# Fitting a minibinder to a putative beta-lactamase from Xenorhabdus bovienii

How can one small protein satisfy a surface that is both oily and charged? This site on a putative beta-lactamase from Xenorhabdus bovienii places exposed aromatic rings among arginines, lysines and a glutamate. A binder must cover the rings without leaving nearby charges stranded from water or a partner.

Target sequence: MPQDYQKAMEWYLKASKQGLSTAQNNIGILYRKGRGVPQNYQKAMEWYLKAAKVGNAVGMFNVGYLYQTGLGVEKDEQKALEWYQKAAEADKNFTEAAFAVKKLTKKLNREKASGASKNAGK

Starting binder, 88 residues: DRRERRERRLIRYLRRALAVLIRALRRARRSGSAVTFSFGGRTYNLSPNRIEDAIARILQDPGLSSRVRVALLQFVEKLGLNYGEFFF

Predicted complex (target, then binder):
Amino acid sequence: MPQDYQKAMEWYLKASKQGLSTAQNNIGILYRKGRGVPQNYQKAMEWYLKAAKVGNAVGMFNVGYLYQTGLGVEKDEQKALEWYQKAAEADKNFTEAAFAVKKLTKKLNREKASGASKNAGK
Amino acid sequence: DRRERRERRLIRYLRRALAVLIRALRRARRSGSAVTFSFGGRTYNLSPNRIEDAIARILQDPGLSSRVRVALLQFVEKLGLNYGEFFF
């Protein structure tokens, strides 16, 4: 079962050639976790973007996650929020994306308010 | 009511499972190897990857309502983790 990550990659690559965005997202996960292939966050981003470009909400979420954490790309929480918002819009039942949007929006608003307060004190 | 009480009990149970798994995951990551832990009267010996998969299966169980799922996501973040790291 867990020893078949290389076989899973073979099947996902075949499905990806047929246009299946779920397979593209799953290839990205294998690269993010280093399962069956050496871990590579930049390749994970490439595969997530392939899924996202055809409307896959999970792929959009995973792009946002990489921006939020700075894995394979420079950390950018505003870009992460934008991608999480795209994911939530693409799938209205995507609880994890909606939660990420809520949490990150609140965090960024607090940081703006805190920065404005500090500057006003000068 | 009865559905809400059932969901509260489920949330408590799943949060307990997540807490055990997350503690085990931290031990496994520190050692780089499988670790032994117990839950529900059973003993497990799992690698970091297997523990991550167990956490992911709980968080992404399609049988959970949105309310239960949000409660679990909040709990994982309270324990200091980004739940996105477990997402499939």
């Amino acid at each position: 079962m867990p020893q078949d990550y290389q076989k899973a990659m073979e099947w996902y690559l075949k499905a990806s050639k047929q246009g299946l965005s779920t397979a593209q997202n799953n290839i990205g996960i294998l690269y993010r976790k280093g399962r069956g292939v050496p871990q590579n966050y930049q390749k994970a981003m490439e595969w997530y973007l392939k899924a996202a470009k055809v409307g896959n909400a999970v792929g959009m979420f995973n792009v946002g996650y990489l921006y939020q954490t700075g894995l394979g790309v420079e950390k950018d929480e505003q870009k992460a929020l934008e991608w999480y918002q795209k994911a939530a819009e693409a799938d209205k039942n995507f609880t994890e994306a909606a939660f990420a949007v809520k949490k990150l929006t609140k965090k960024l608003n607090r940081e703006k308010a805190s920065g404005a307060s500090k500057n006003a004190g000068k | 009511d009865r559905r809400e009480r059932r969901e509260r009990r489920l949330i408590r149970y799943l949060r307990r499972a997540l807490a055990v798994l997350i503690r085990a995951l931290r031990r496994a990551r520190r050692s780089g190897s499988a670790v032994t832990f117990s839950f529900g009267g059973r003993t497990y010996n799992l690698s970091p990857n297997r523990i991550e998969d167990a956490i992911a299966r709980i968080l992404q169980d399609p049988g959970l309502s949105s309310r239960v799922r949000v409660a679990l996501l909040q709990f994982v973040e309270k324990l200091g983790l980004n739940y996105g790291e477990f997402f499939f």

In the starting design, the binder's second helix faces the target's K33 and R35. Its third helix lies across the target's T95, E96, F99 and K103, and its tail reaches the target's I29, R32, V58, F61, Y65 and Q68.

All structures and outcomes here are model predictions, so experiments might show something different. Each variant is made from the best design so far, called the reference, and compared with it. Edited residues always belong to the binder, and the residues they touch belong to the target.

## The third helix and the tail

R69 rests on the target's T95 and forms a salt bridge with E96, while Q74 lies against F99. What does R69→Y + Q74→M do? The variant is predicted to bind far more weakly, and both edits are dropped. It has no reliable placement on the target, so its contacts cannot be read. Removing a charge partner for E96 may contribute, but the two edits cannot be separated.

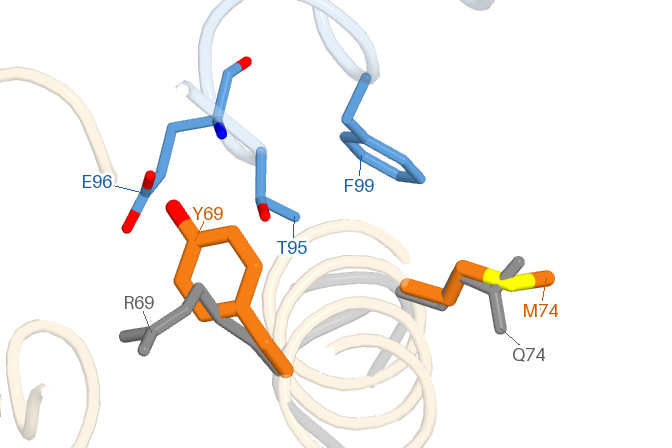
R69→Y + Q74→M is overlaid on the earlier pose near the target's T95, E96 and F99, with old side chains gray, new ones orange and target residues blue. Here and below, any dashes link polar atoms that lie close in one sampled model; a bond that most other predictions lack is treated as absent in the text.

L59 grazes the target's E96, and E85 lies against Y65 while its backbone hydrogen-bonds to R32 and K33. How does L59→H + E85→M fare? This pair is predicted to be very damaging, and the reference stands. No convincing complex emerges. Methionine could make the same backbone bonds, but it lacks the negative charge that plausibly suits this basic neighborhood.

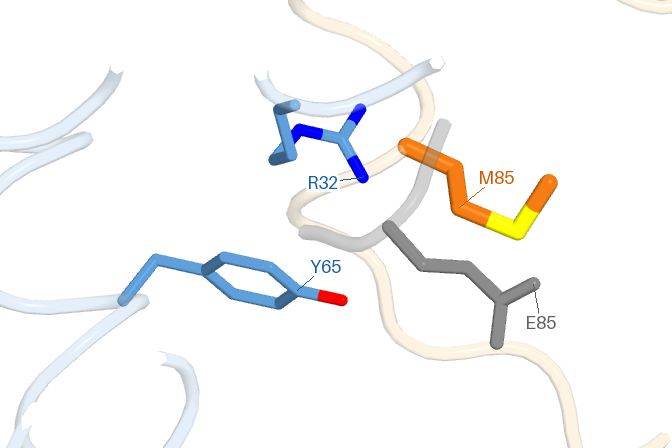
E85→M is shown with the target's R32 and Y65.

R69 still pairs with the target's E96, and L73 sits against E96 and F99. What follows from R69→K + L73→Y? The variant is predicted to bind more tightly and becomes the reference. K69 keeps the contact with T95 but gives up the salt bridge. Y73 spans T95, E96 and F99 and hydrogen-bonds to E96, while the binder's N82 loses its bond to the target's Q68. A broad ring with a polar tip seems well suited to this mixed surface, though the gain belongs to both edits together.

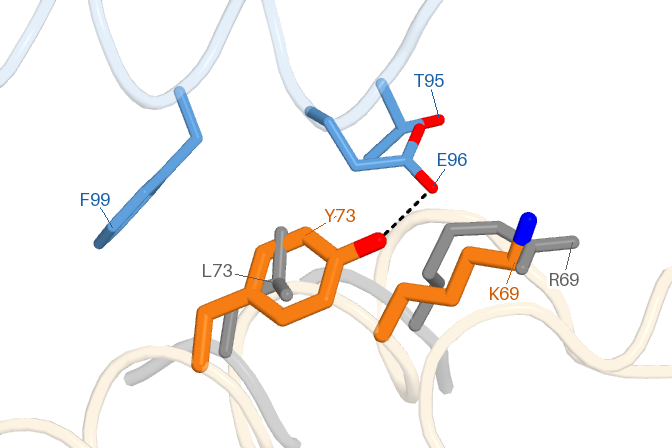
L73→Y and R69→K are shown with the target's T95, E96 and F99.

Y73 now covers that patch, and F87 nestles among the target's V58, F61, F94 and E96, with a backbone bond to R32. What happens with Y73→T + F87→L? Predicted binding is much weaker, so neither edit is kept. The binder finds no dependable position. Threonine is short and branches close to the backbone, so it probably cannot cover what tyrosine does, although the smaller side chain at 87 could also matter.

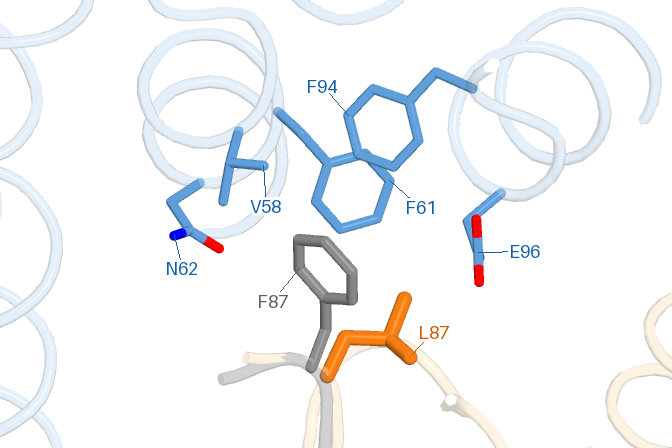
F87→L is shown among the target's V58, F61, N62, F94 and E96.

F87 has those same contacts, and its neighbor F88 leans on the target's I29 and K33. What is the effect of F87→A + F88→Q? Together they are predicted to be helpful, and both carry forward. A87 rests on F61, and Q88 on I29. The reduced contact does not explain the gain, though a less bulky tail may settle more easily. A ring at 87 appears dispensable, which points toward Y73→T as the likelier problem in the previous variant.

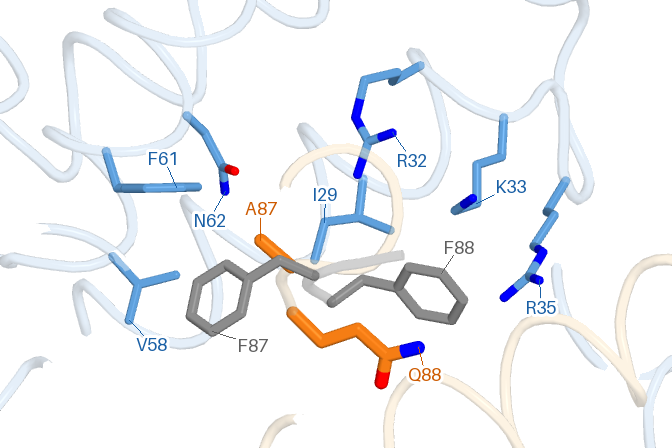
F87→A + F88→Q is shown with the target's I29, R32, K33, R35, V58, F61 and N62.

R50 has no lasting contact, Q74 touches the target's F99, and Y83 lies against F61, E96 and F99 while hydrogen-bonding to the backbone of E96 and A100. Where does R50→E + Q74→E + Y83→P lead? It is predicted to be advantageous and gives a new reference.

E50 brushes the target's M1, E74 stays on F99, and P83 only skims E96. Elsewhere in the binder, E77 gains contact with F99, N82 regains its bond to Q68, and the G84 backbone bonds to E96 as Y73 loses its own bond there. Proline may help shape the tail, and the added negative charge may suit the target's basic residues, but no single edit can take the credit.

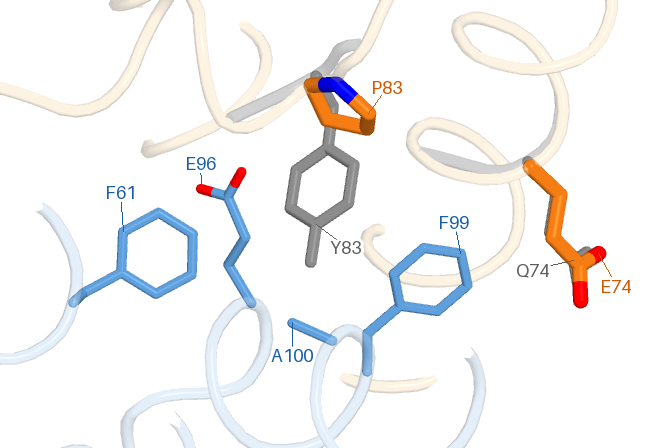
Y83→P and Q74→E are shown with the target's F61, E96, F99 and A100.

## The rim and the charged contacts

Neither Q60 nor D61 makes steady contact with the target. What comes of Q60→N + D61→N? The variant is predicted to bind more tightly and takes over as the reference. N60 just reaches the target's E96, N61 stays clear, and the binder's A87 loses a backbone bond that the previous reference makes to R32. These contacts do not account for the improvement.

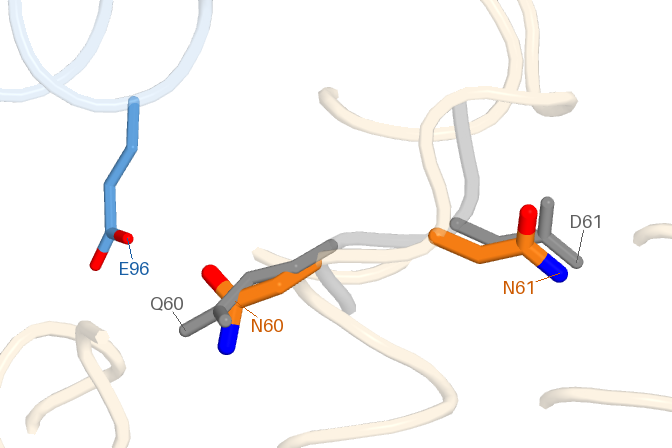
Q60→N + D61→N is shown with the target's E96.

K69 rests on the target's T95, and N82 lies against Y65 with a hydrogen bond to Q68. How does K69→E + N82→Y turn out? It is predicted to be severely harmful and is set aside. With no trustworthy pose, the cause is uncertain. Glutamate at 69 could repel the target's E96, and tyrosine may be too large to replace the small amide at 82.

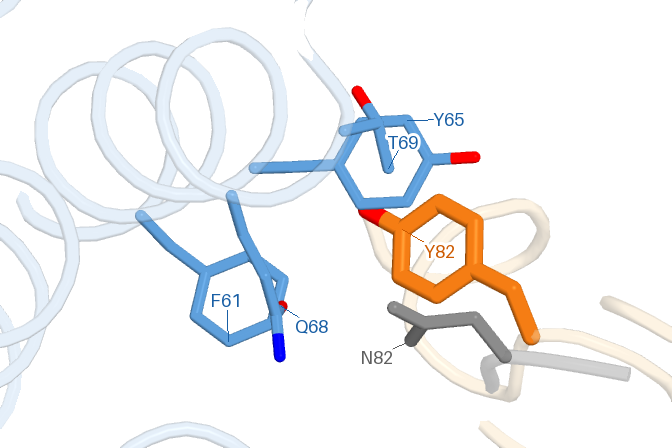
N82→Y is laid onto the earlier pose beside the target's F61, Y65, Q68 and T69.

Y73 covers the target's T95, E96 and F99, E77 touches F99 and pairs with K103, and the E85 backbone bonds to R32 and K33. What does Y73→K + E77→R + E85→L bring? The model predicts far weaker binding, leaving the reference unchanged. The binder shifts to a different pose, where K73 has no stable partner, R77 pairs with D91, and L85 sits on V58, F61 and F94. Losing the ring and placing a positive charge near K103 probably undermine the earlier arrangement, and the new contacts do not compensate.

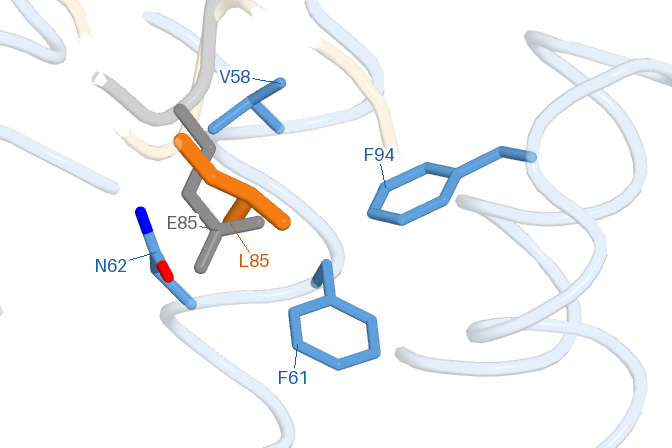
E85→L is shown near the target's V58, F61, N62 and F94, with the old binder laid onto the new pose.

E50 touches the target's M1, and E52 forms salt bridges with K33 and R35. What is the result of E50→L + E52→L? A large loss of binding is predicted, and the glutamates stay. The variant has no well-defined position on the target. Leucine cannot make salt bridges, so this basic patch is likely left short of partners.

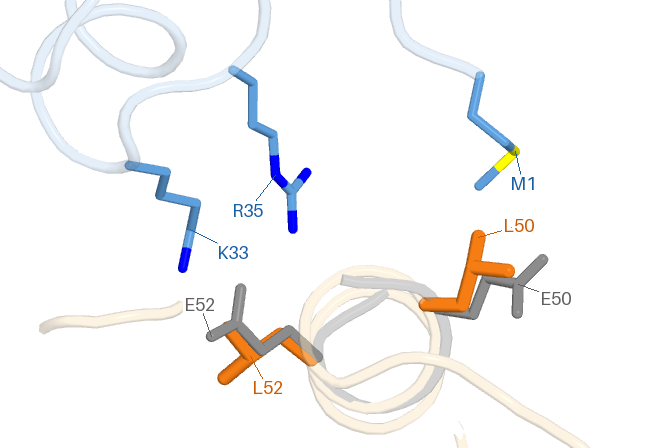
E52→L and E50→L are overlaid on the earlier pose near the target's M1, K33 and R35.

## The end of the tail and the two helices

Y73 spans the target's T95, E96 and F99, the G84 backbone bonds to E96, and Q88 lightly touches N25, I29 and V58. How does Y73→L + G84→A + Q88→F compare? It is predicted to bind much more weakly and is discarded.

L73 reaches the same residues as tyrosine, A84 trades the backbone bond for contact with F61 and Y65, and F88 settles among V58, F61, F94 and E96. The binder's K69 gains a salt bridge to E96, its E77 packs against K103, and its P83 meets F99. However, its S66 loses a hydrogen bond to T95, and its V70 and E77 leave F99. The rearranged tail may be unseating the third helix.

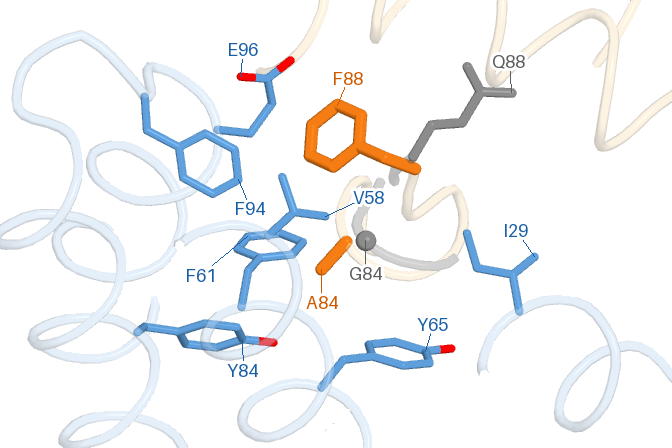
Q88→F and G84→A are shown with the target's I29, V58, F61, Y65, Y84, F94 and E96.

S47 grazes the target's M1, and Q88 again skims N25, I29 and V58. What about S47→A + Q88→F? This too is predicted to be strongly damaging and is not kept. A47 makes no steady contact, while F88 enters the same hydrophobic patch. The binder's N49 loses packing and a hydrogen bond with R35, and its E85 loses the backbone bond to K33. Filling that patch may come at the expense of polar contacts nearby.

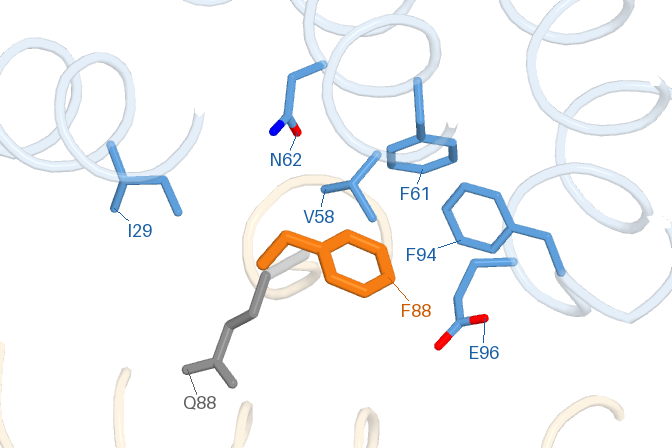
Q88→F is shown with the target's I29, V58, F61, N62, F94 and E96.

N49 lies against the target's R35 and hydrogen-bonds to it, while D53 forms a salt bridge with the same arginine. What does N49→D + D53→E change? The pair is predicted to be harmless but no better, so the reference remains. D49 exchanges its hydrogen bonds for a salt bridge, and E53 preserves the existing one. R35 seems to accept either set of oxygen-bearing partners.

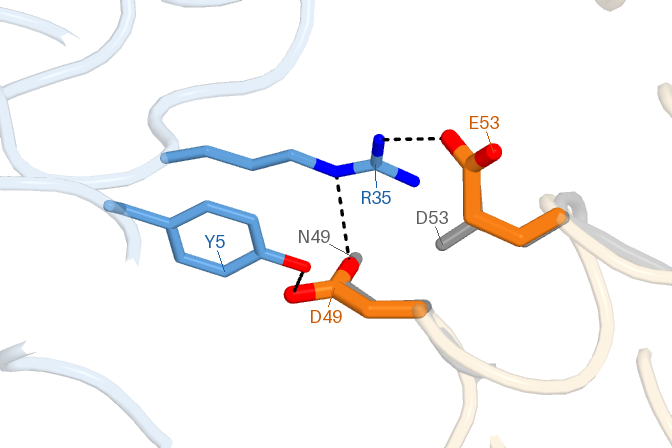
N49→D + D53→E is shown with the target's Y5 and R35.

V70 sits on the target's F99, and Q88 has its light contacts with N25, I29 and V58. How does V70→E + Q88→F perform? Much weaker binding is predicted, and both edits are left behind. E70 only brushes T95 and F99, and this time F88 merely grazes N25, I29, V58 and N62. The binder's E74 gains a salt bridge to K103, while its S66 touches T95 without the hydrogen bond. A carboxylate is probably a poor cover for F99. Phenylalanine at 88 has now accompanied a loss in different placements, but has never been tested alone.

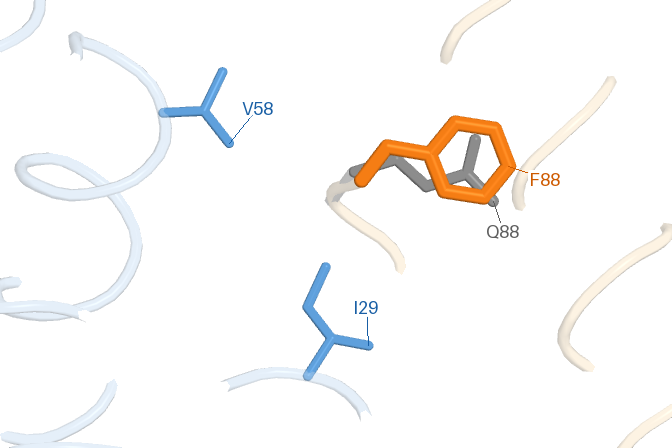
Q88→F is shown beside the target's I29 and V58.

V70 and Y73 both rest on the target's F99, with Y73 extending over T95 and E96. What happens after V70→I + Y73→N? The edits are predicted to be very harmful, and the reference holds. No credible pose is found. Isoleucine is a modest change from valine, so the likelier cause is the small, polar asparagine, which would leave F99 less well covered.

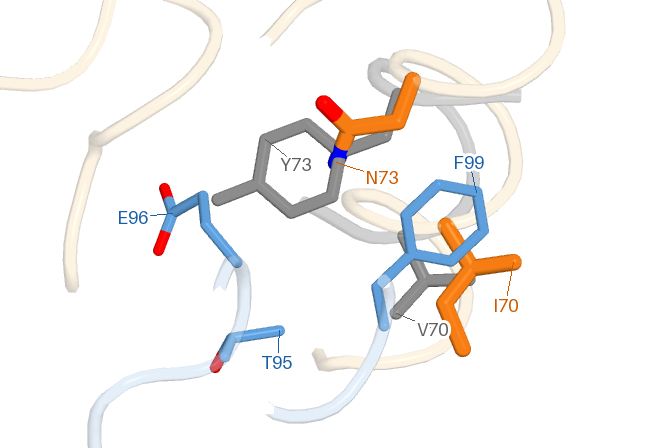
Y73→N and V70→I are shown with the target's T95, E96 and F99.

E50 touches the target's M1, and K69 rests on T95. What is the outcome of E50→L + K69→H? The variant is predicted to bind far more weakly and is not adopted. Its placement is too uncertain to show new contacts. Leucine removes an acid near the basic patch, and histidine lacks lysine's reach and dependable positive charge, so either could be responsible.

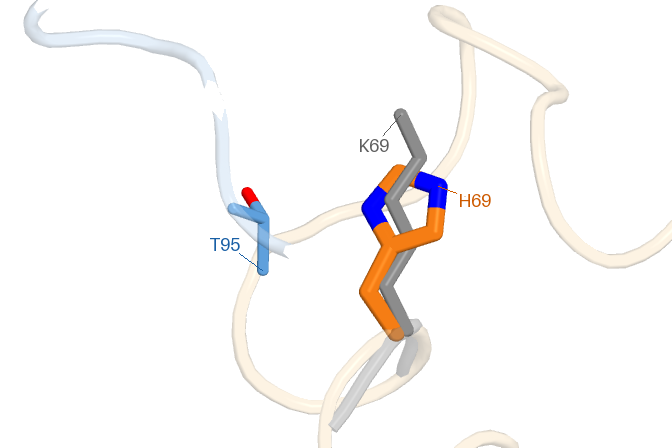
K69→H is laid onto the earlier pose next to the target's T95.

## What this target wants

The best design carries R50→E + Q60→N + D61→N + R69→K + L73→Y + Q74→E + Y83→P + F87→A + F88→Q. It is predicted to bind far more tightly than the starting design, with a confidently modelled interface.

Best design: DRRERRERRLIRYLRRALAVLIRALRRARRSGSAVTFSFGGRTYNLSPNEIEDAIARILNNPGLSSRVKVALYEFVEKLGLNPGEFAQ

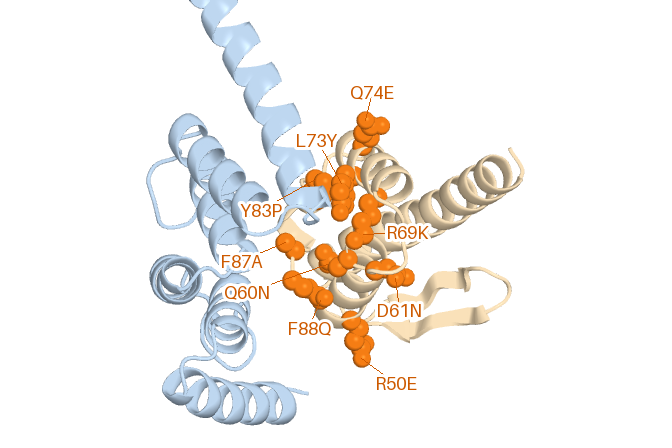
The whole complex is shown with the target pale blue, the binder pale orange, and side chains that differ from the start as orange spheres.

Because every variant combines edits, these preferences are inferences. On the binder's second helix, the predictions favor acids at 50, 52 and 53, with the latter two pairing with the target's R35 and E52 also reaching K33. Position 49 accepts asparagine or aspartate, at least with the accompanying edit at 53.

On the third helix, they favor tyrosine at 73 across the target's T95, E96 and F99, with a small hydrophobic side chain at 70 beside it. The binder's S66 hydrogen-bonds to T95, and a long, positive side chain at 69 rests there too. Glutamates at 74 and 77 flank F99, with the one at 77 pairing with K103.

In the tail, the predictions favor a small amide at 82 for the target's Y65 and Q68, proline and glycine at 83 and 84, and glutamate at 85, with the backbone bonding to E96, R32 and K33. Alanine at 87 is enough to touch the target's F61, and glutamine is favored at 88.

The changes to avoid, by these predictions, are replacing the binder's interface acids with oily or positive side chains, putting short polar residues or lysine at 73, adding charge at 70, and restoring phenylalanine at 88.